Student: The target is a DUF503 domain-containing protein from Calditrichota, or possibly one domain of it: MIVGILELELYLSGSDSLKYKRMILRSLRDRLRKKLNVSVAETALQEKWQRARLGIAVVSNRRAHADEVLQKAFALVDSVNEAEIIDHGFEYK

The starting nanobody, numbered sequentially along its chain, is: QVQLQESGGGLVAAGGSLRLSCAASGNLSSLFTVGWYRQAPGKERELVASISISGRTHYADSVKGRFTISRDNAKNTVYLAMASLKPEDTAVYYCAATRGPLSYLQIRRPSAYQYWGQGTQVTVSS

The predicted pose of the binder on its target:
Amino acid sequence: MIVGILELELYLSGSDSLKYKRMILRSLRDRLRKKLNVSVAETALQEKWQRARLGIAVVSNRRAHADEVLQKAFALVDSVNEAEIIDHGFEYK
Amino acid sequence: QVQLQESGGGLVAAGGSLRLSCAASGNLSSLFTVGWYRQAPGKERELVASISISGRTHYADSVKGRFTISRDNAKNTVYLAMASLKPEDTAVYYCAATRGPLSYLQIRRPSAYQYWGQGTQVTVSS
């Protein structure tokens, strides 16, 4: 069993409130869960208006499949104009 | 194995335009990030522009508004359209790529890129 983990640090340049930030993150979380069936949570920086840290996880029998799903997750977030991925990390357990 | 081949360099007058091409051997859609770097004599290699598989772009401040990066996965080619060229744009331009995603902090690190072209000379005369 492989658990793939992708952690993203996001910058939301247009965010002027926690309410706006939460709206953007909810949209991202819902799309990630729906399209890729991954687990998603905000793991840090909850108090920041323009920053967020997301954790994304997938369980698989194959390292290559877990990696493929997490790369698609990265690409999905990368396609969203309202957020920029400023740092990231992959981990497999 | 991916090979990258740049073309389109040359001599151009200040204020002129050029379009560089980077042809990839193999499937460009397998390369998450493609970037253009340049190196002027006596200087370190610097990122000019990058483009991700999703189409997100980044530019060096010195070229923003003048240069445009694009990718055409069907033609296995990445382009750098350069307008309003200045003598300080004179350099060897390199295409670089990697399979893995690169975040904002990593796109400026040459060591993050797995594949490099041979370079094409751009010379801007005053």

Tutor: All the structures and binding effects we discuss are computed predictions, not measurements.

Student: The first design puts histidine in place of Tyr104 and glycine in place of Leu105, in the binder's CDR3. What do the original residues do?

Tutor: Tyr104 rests against the target's Glu84 and Ile86, and Leu105 against Ile86 and Asp87. Their backbones hydrogen-bond to that same strand, at Ile85 and Ile86 respectively. With both edits, predicted affinity falls sharply, and no reliable pose emerges. Smaller side chains and a more flexible backbone may loosen the pairing.

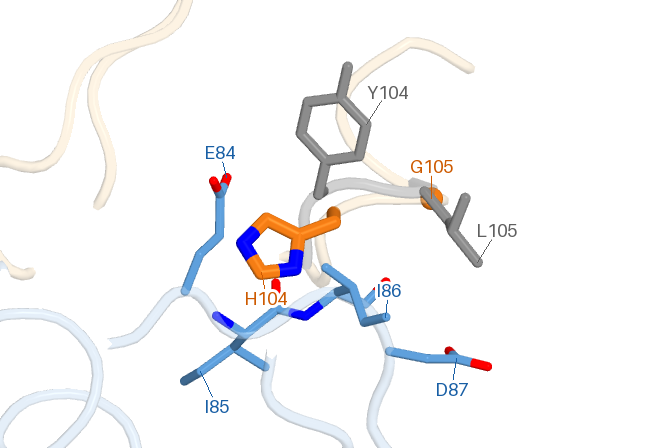
Histidine for Tyr104 and glycine for Leu105, overlaid on the earlier pose by target Glu84 to Asp87, with old side chains gray, new ones orange and the target blue. These views use one predicted model apiece and draw its polar contacts as dashes; the text counts only contacts that most of the models share.

Student: What about lysine in place of His58, in CDR2?

Tutor: His58 lies against the target's Glu84 and hydrogen-bonds to it. The modelled interaction gets weaker. Lysine makes a salt bridge with Glu84, but the snug contact goes, as does that of the binder's Leu105 with Ile86. The ring's fit may matter more than charge.

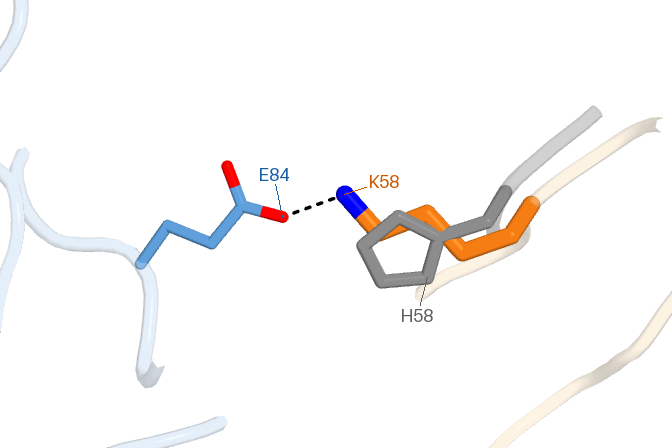
Lysine for His58, beside target Glu84.

Student: And aspartate in place of Ser103?

Tutor: This CDR3 serine sits along the target strand from Ile85 to His88, hydrogen-bonding to His88. The predicted effect is strongly negative, leaving the binder's placement uncertain. In this design, repulsion from the target's Asp87 may be too costly.

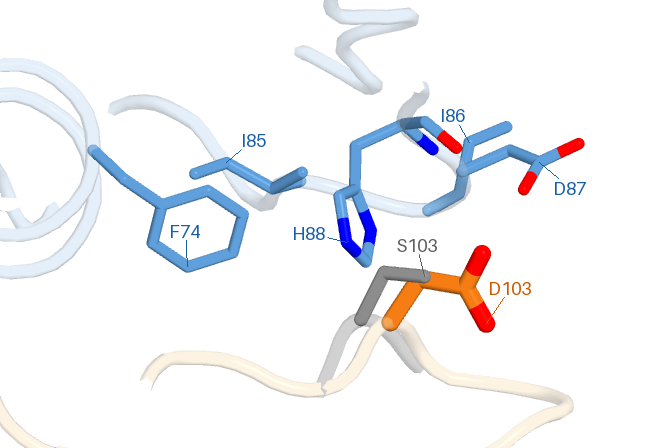
Aspartate for Ser103, overlaid on the earlier pose by target Phe74 and Ile85 to His88.

Student: What does arginine in place of Gly100 do?

Tutor: Gly100, in CDR3, has no steady contact with the target. Predicted affinity rises, making this the best design so far. Arginine reaches the target's helix and forms a salt bridge with Asp67, probably adding an anchor where there was none.

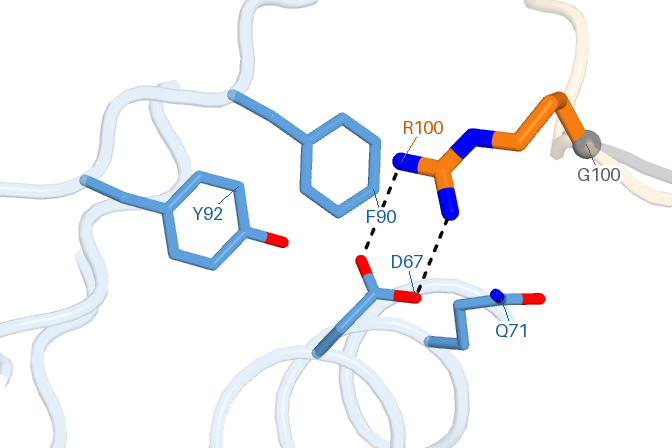
Arginine for Gly100, with target Asp67, Gln71, Phe90 and Tyr92.

Student: Keeping Arg100, what about tyrosine in place of Arg56?

Tutor: Arg56, in CDR2, lies against the target's Asp78, forms a salt bridge with it, and hydrogen-bonds to the backbone of Asp78, Val80 and Ala83. The design is predicted to bind much worse, with no dependable pose. A neutral ring presumably cannot serve this cluster of backbone oxygens at the helix's end.

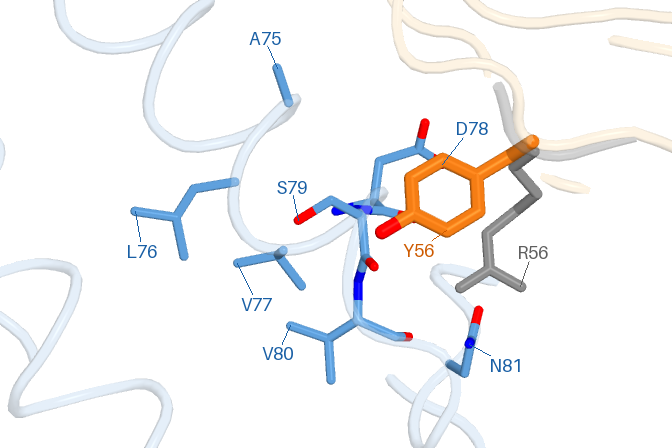
Tyrosine for Arg56, overlaid on the earlier pose by target Ala75 to Asn81.

Student: Suppose we put lysine in place of Ser103 and leucine in place of Tyr104.

Tutor: Both original residues lie along the target strand, serine bonding to His88 and tyrosine covering Glu84 and Ile86. Predicted affinity decreases steeply, and the complex has no convincing arrangement. Lysine may crowd the strand, or the ring may be missed; the edits cannot be separated.

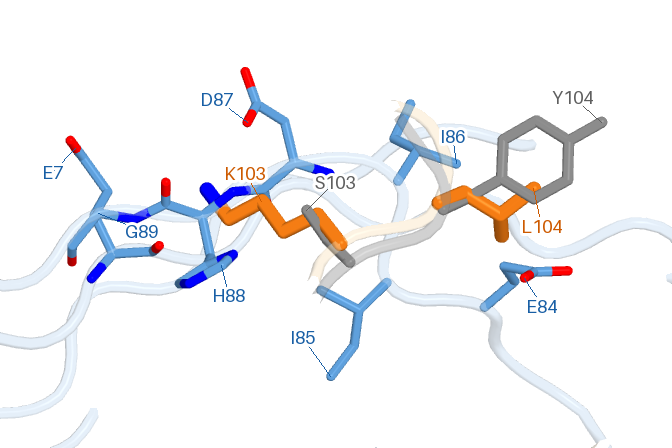
Lysine for Ser103 and leucine for Tyr104, overlaid on the earlier pose by target Glu7 and Glu84 to Gly89.

Student: How about lysine in place of Arg56?

Tutor: Against the arginine, with its backbone bonds and Asp78 salt bridge, predicted affinity falls. Lysine keeps the backbone bonds but loses the bridge, and the binder's Ser103 and Leu105 give up some strand contacts. Arginine's broad, forked tip seems better at engaging these partners together.

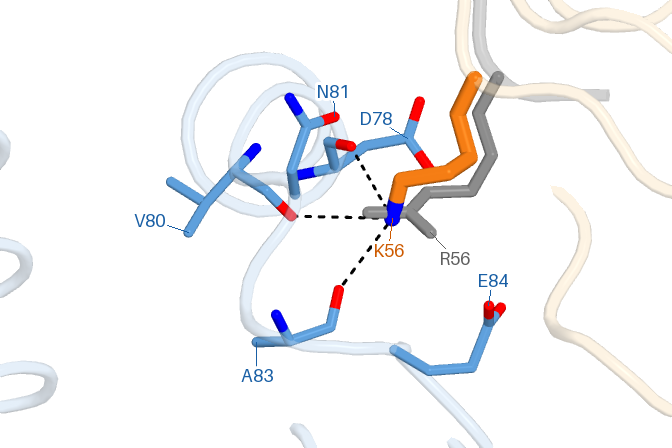
Lysine for Arg56, with target Asp78, Val80, Asn81, Ala83 and Glu84.

Student: And phenylalanine in place of Tyr104, with tyrosine in place of Leu105?

Tutor: These are again the residues paired with the target's Ile85 and Ile86. Predicted affinity is about unchanged, so the edits are not kept. Phenylalanine preserves the contacts of Tyr104, suggesting its hydroxyl is dispensable. Tyr105 still touches Ile86, though without the backbone bond or the Asp87 contact.

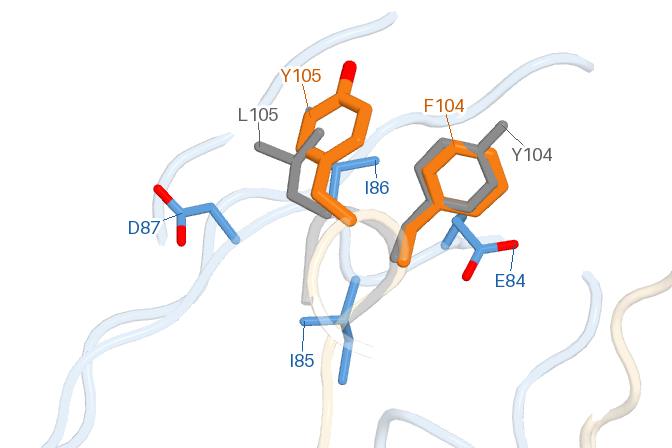
Phenylalanine for Tyr104 and tyrosine for Leu105, along target Glu84 to Asp87.

Student: What about aspartate in place of Ser103, now with Arg100 present?

Tutor: The serine still lines the target strand and bonds to His88. Predicted affinity increases, and this becomes the best design so far. Aspartate keeps those contacts despite the like charge of nearby Asp87, while the binder's Leu105 loses its backbone bond and its Asp87 contact.

The contacts alone do not explain the gain. Only Arg100 distinguishes this from the earlier aspartate design, so perhaps its anchor or its positive charge makes the acid affordable.

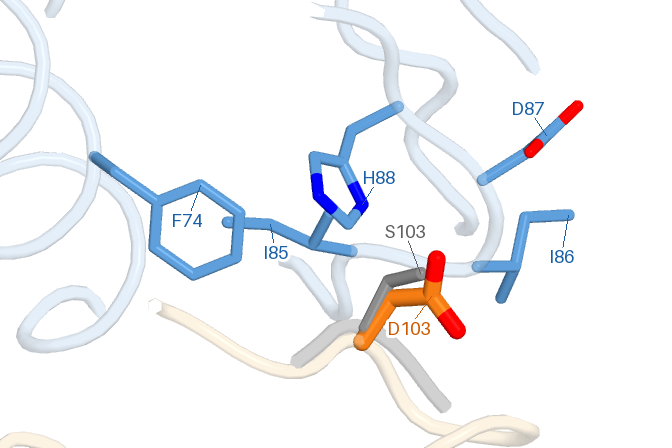
Aspartate for Ser103, with target Phe74 and Ile85 to His88.

Student: Carrying Arg100 and Asp103, what about methionine in place of Phe32 and asparagine in place of Arg56?

Tutor: Phe32, in CDR1, sits against the target helix at Phe74 and Ala75. Arg56 retains its backbone bonds, and its salt bridge is now with Glu84. The modelled interaction gets far weaker, with no trustworthy pose. Losing arginine's reach and charge could be enough, but methionine may contribute.

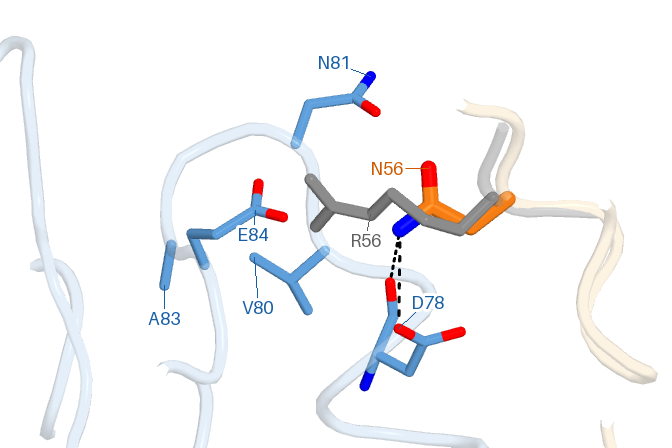
Asparagine for Arg56, with target Asp78, Val80, Asn81, Ala83 and Glu84.

Student: What happens with threonine in place of Pro101?

Tutor: This CDR3 proline nestles against the target's Gln71, Phe74 and Phe90. Predicted affinity falls a long way. Threonine hydrogen-bonds to Gln71 and touches Phe74, but loses Phe90. The binder's Phe32 trades Phe74 and Ala75 for Gln71, and its Ser54 loses close contact with Asp78. A small polar residue probably covers this greasy patch poorly.

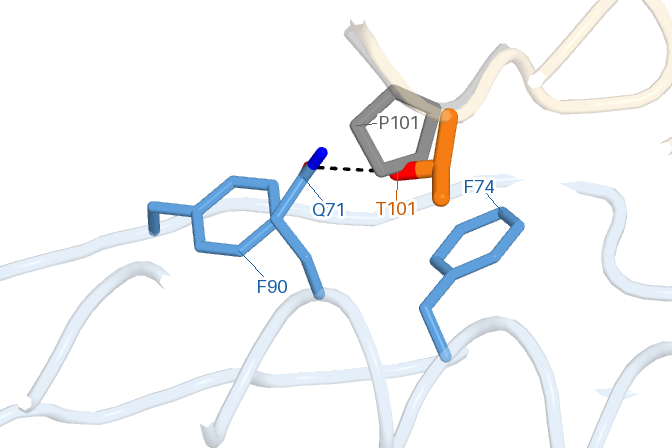
Threonine for Pro101, with target Gln71, Phe74 and Phe90.

Student: And glycine in place of Arg56?

Tutor: That removes the side chain linking the target's Asp78, Val80, Ala83 and Glu84. The predicted effect is large and negative, and no pose is well supported. This fits arginine being a central anchor.

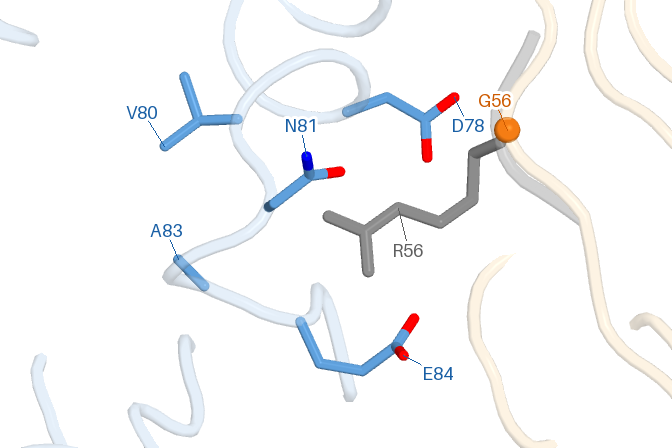
Glycine for Arg56, overlaid on the earlier pose by target Asp78, Val80, Asn81, Ala83 and Glu84.

Student: What about asparagine in place of His58, with serine in place of Asp103?

Tutor: His58 bonds to the target's Glu84, and Asp103 to His88. This design is predicted to bind far worse. Asparagine only grazes Glu84, and the binder's Arg56 loses its bridge there. Serine lets go of His88, which bonds to the binder's Gln106 instead. Both ends of the strand seem less well held, so either edit could be responsible.

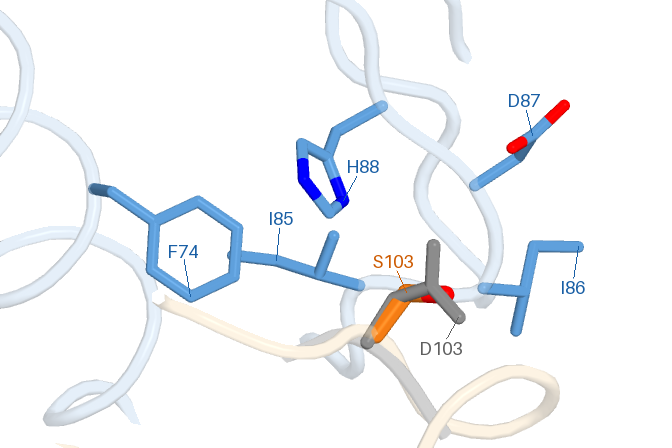
Serine for Asp103, with target Phe74 and Ile85 to His88.

Student: And threonine in place of Gln106?

Tutor: In the best design so far, this CDR3 glutamine only brushes the target's His88. The predicted effect is roughly neutral, and the edit is set aside. Threonine is just as marginal a contact, which may be why.

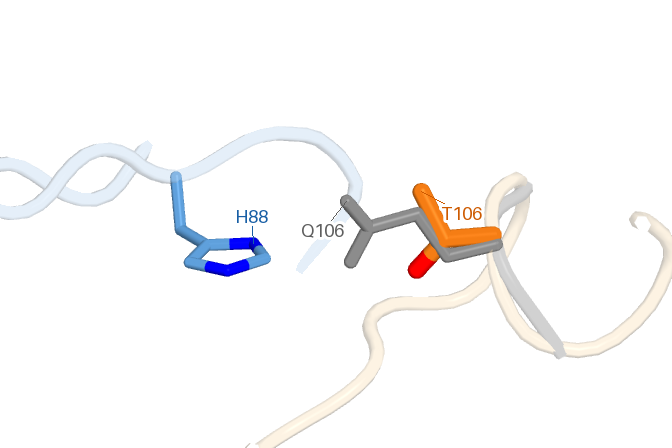
Threonine for Gln106, near target His88.

Student: What about glycine in place of Leu102?

Tutor: Leu102, also in CDR3, has only a glancing contact with the target's Phe74. Predicted affinity decreases greatly, and the pose becomes uncertain. So little contact cannot explain that; leucine may support the loop's shape, which glycine would loosen.

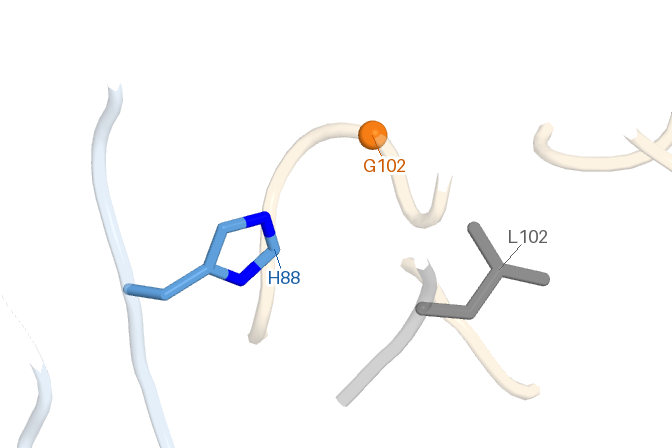
Glycine for Leu102, overlaid on the earlier pose near target His88.

Student: How about tryptophan in place of Phe32 and histidine in place of Ser54?

Tutor: Phe32 meets the target's Phe74 and Ala75, while Ser54, in CDR2, touches Asp78 and Ser79 and hydrogen-bonds to Asp78. The modelled interaction gets much weaker. Tryptophan lies on Ala75 and Asp78, histidine keeps only Ser79, and the binder's Pro101 loses Phe90. The added bulk, from either or both, may shift the binder on the helix.

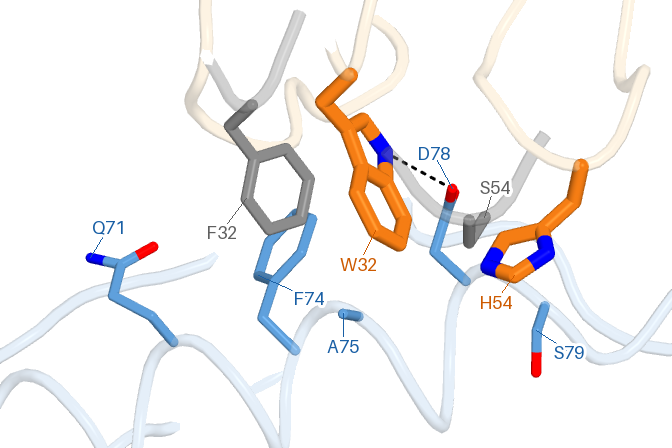
Tryptophan for Phe32 and histidine for Ser54, with target Gln71, Phe74, Ala75, Asp78 and Ser79.

Student: And leucine in place of Gln106?

Tutor: The glutamine, again, scarcely reaches the target's His88. Predicted affinity falls heavily. Leucine makes no more contact, yet the binder's Arg56 and Arg100 lose their salt bridges with Glu84 and Asp67. Since polar threonine is tolerated, a greasy residue may disturb the loop, though local contacts do not show how.

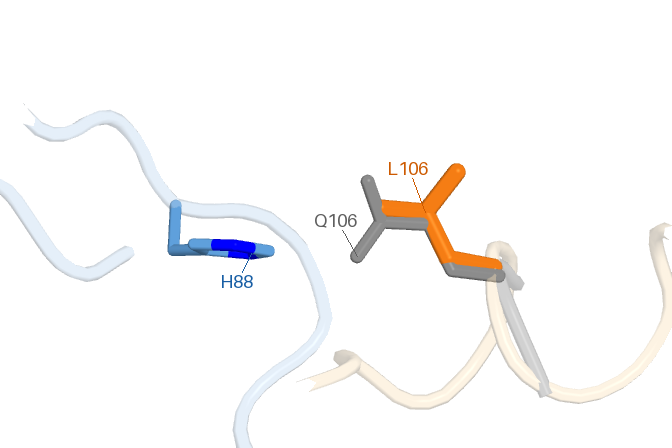
Leucine for Gln106, near target His88.

Student: What about methionine in place of Pro101, together with threonine in place of Gln106?

Tutor: Proline contacts the target's Gln71, Phe74 and Phe90, while glutamine skims His88. Predicted affinity rises, giving a new best design so far. Methionine stretches over Phe74, Ala75 and Asp78, leaving Phe90, and its backbone hydrogen-bonds to Gln71. The binder's Phe32 and Arg100 gain contact with Gln71, while Phe32 leaves Phe74 and Asp103 fits less closely against His88.

Thr106 stays peripheral and makes little difference alone, so methionine's long, nonpolar side chain is the likely source of the gain.

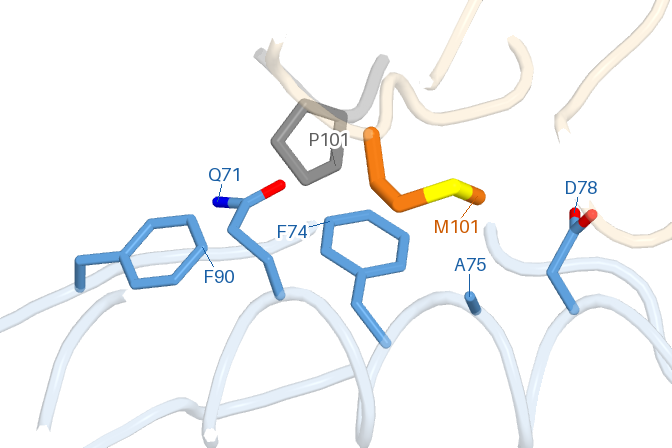
Methionine for Pro101, with target Gln71, Phe74, Ala75, Asp78 and Phe90.

Student: With both of those kept, what about arginine in place of Ser52?

Tutor: Ser52, in CDR2, hydrogen-bonds to the target's Asp78. Predicted affinity decreases, even though arginine forms a salt bridge there. With the binder's Ser54 and Arg56 already around Asp78, another large cation may be crowded.

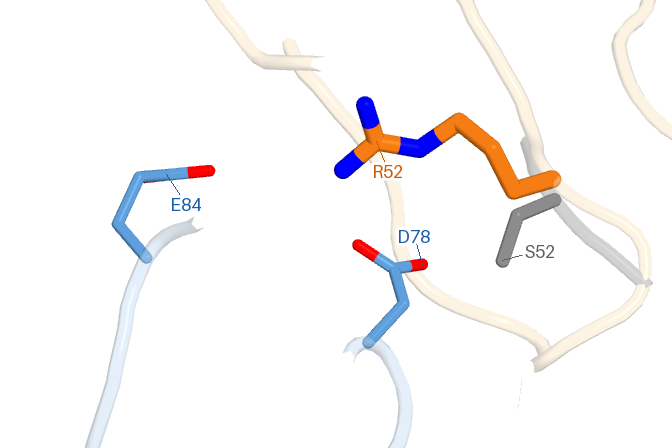
Arginine for Ser52, with target Asp78 and Glu84.

Student: Which design is best overall?

Tutor: The one carrying Arg100, Met101, Asp103 and Thr106. It has a confidently modelled interface and is predicted to bind far better than the start: QVQLQESGGGLVAAGGSLRLSCAASGNLSSLFTVGWYRQAPGKERELVASISISGRTHYADSVKGRFTISRDNAKNTVYLAMASLKPEDTAVYYCAATRRMLDYLTIRRPSAYQYWGQGTQVTVSS

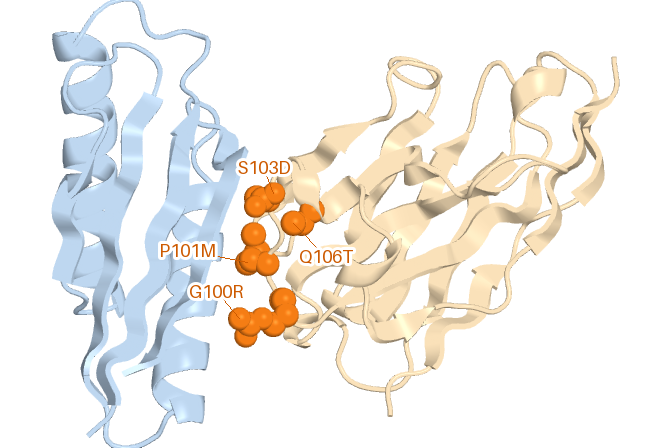
The final complex, with the target pale blue, the binder pale orange and side chains that differ from the start as orange spheres.

Student: So what does this target want from a binder?

Tutor: The predictions favor gripping its helix and strand together. Along the helix, they favor the binder's Arg100 reaching Asp67, a long nonpolar residue at 101 over Phe74 and Ala75, and Phe32 alongside. At the helix's end, they favor small hydrogen-bonding side chains at 52 and 54 facing Asp78, with Arg56 binding the backbone and nearby acids.

On the strand, they favor His58 against Glu84, an aromatic ring at 104 with its backbone paired to Ile85, and Asp103 bonding to His88, provided Arg100 is present.

They argue against replacing Arg56, or putting glycine at 102, threonine at 101 or leucine at 106. They also discourage adding positive charge just because an acid is near: at 52 and 58, new salt bridges come with lower predicted affinity.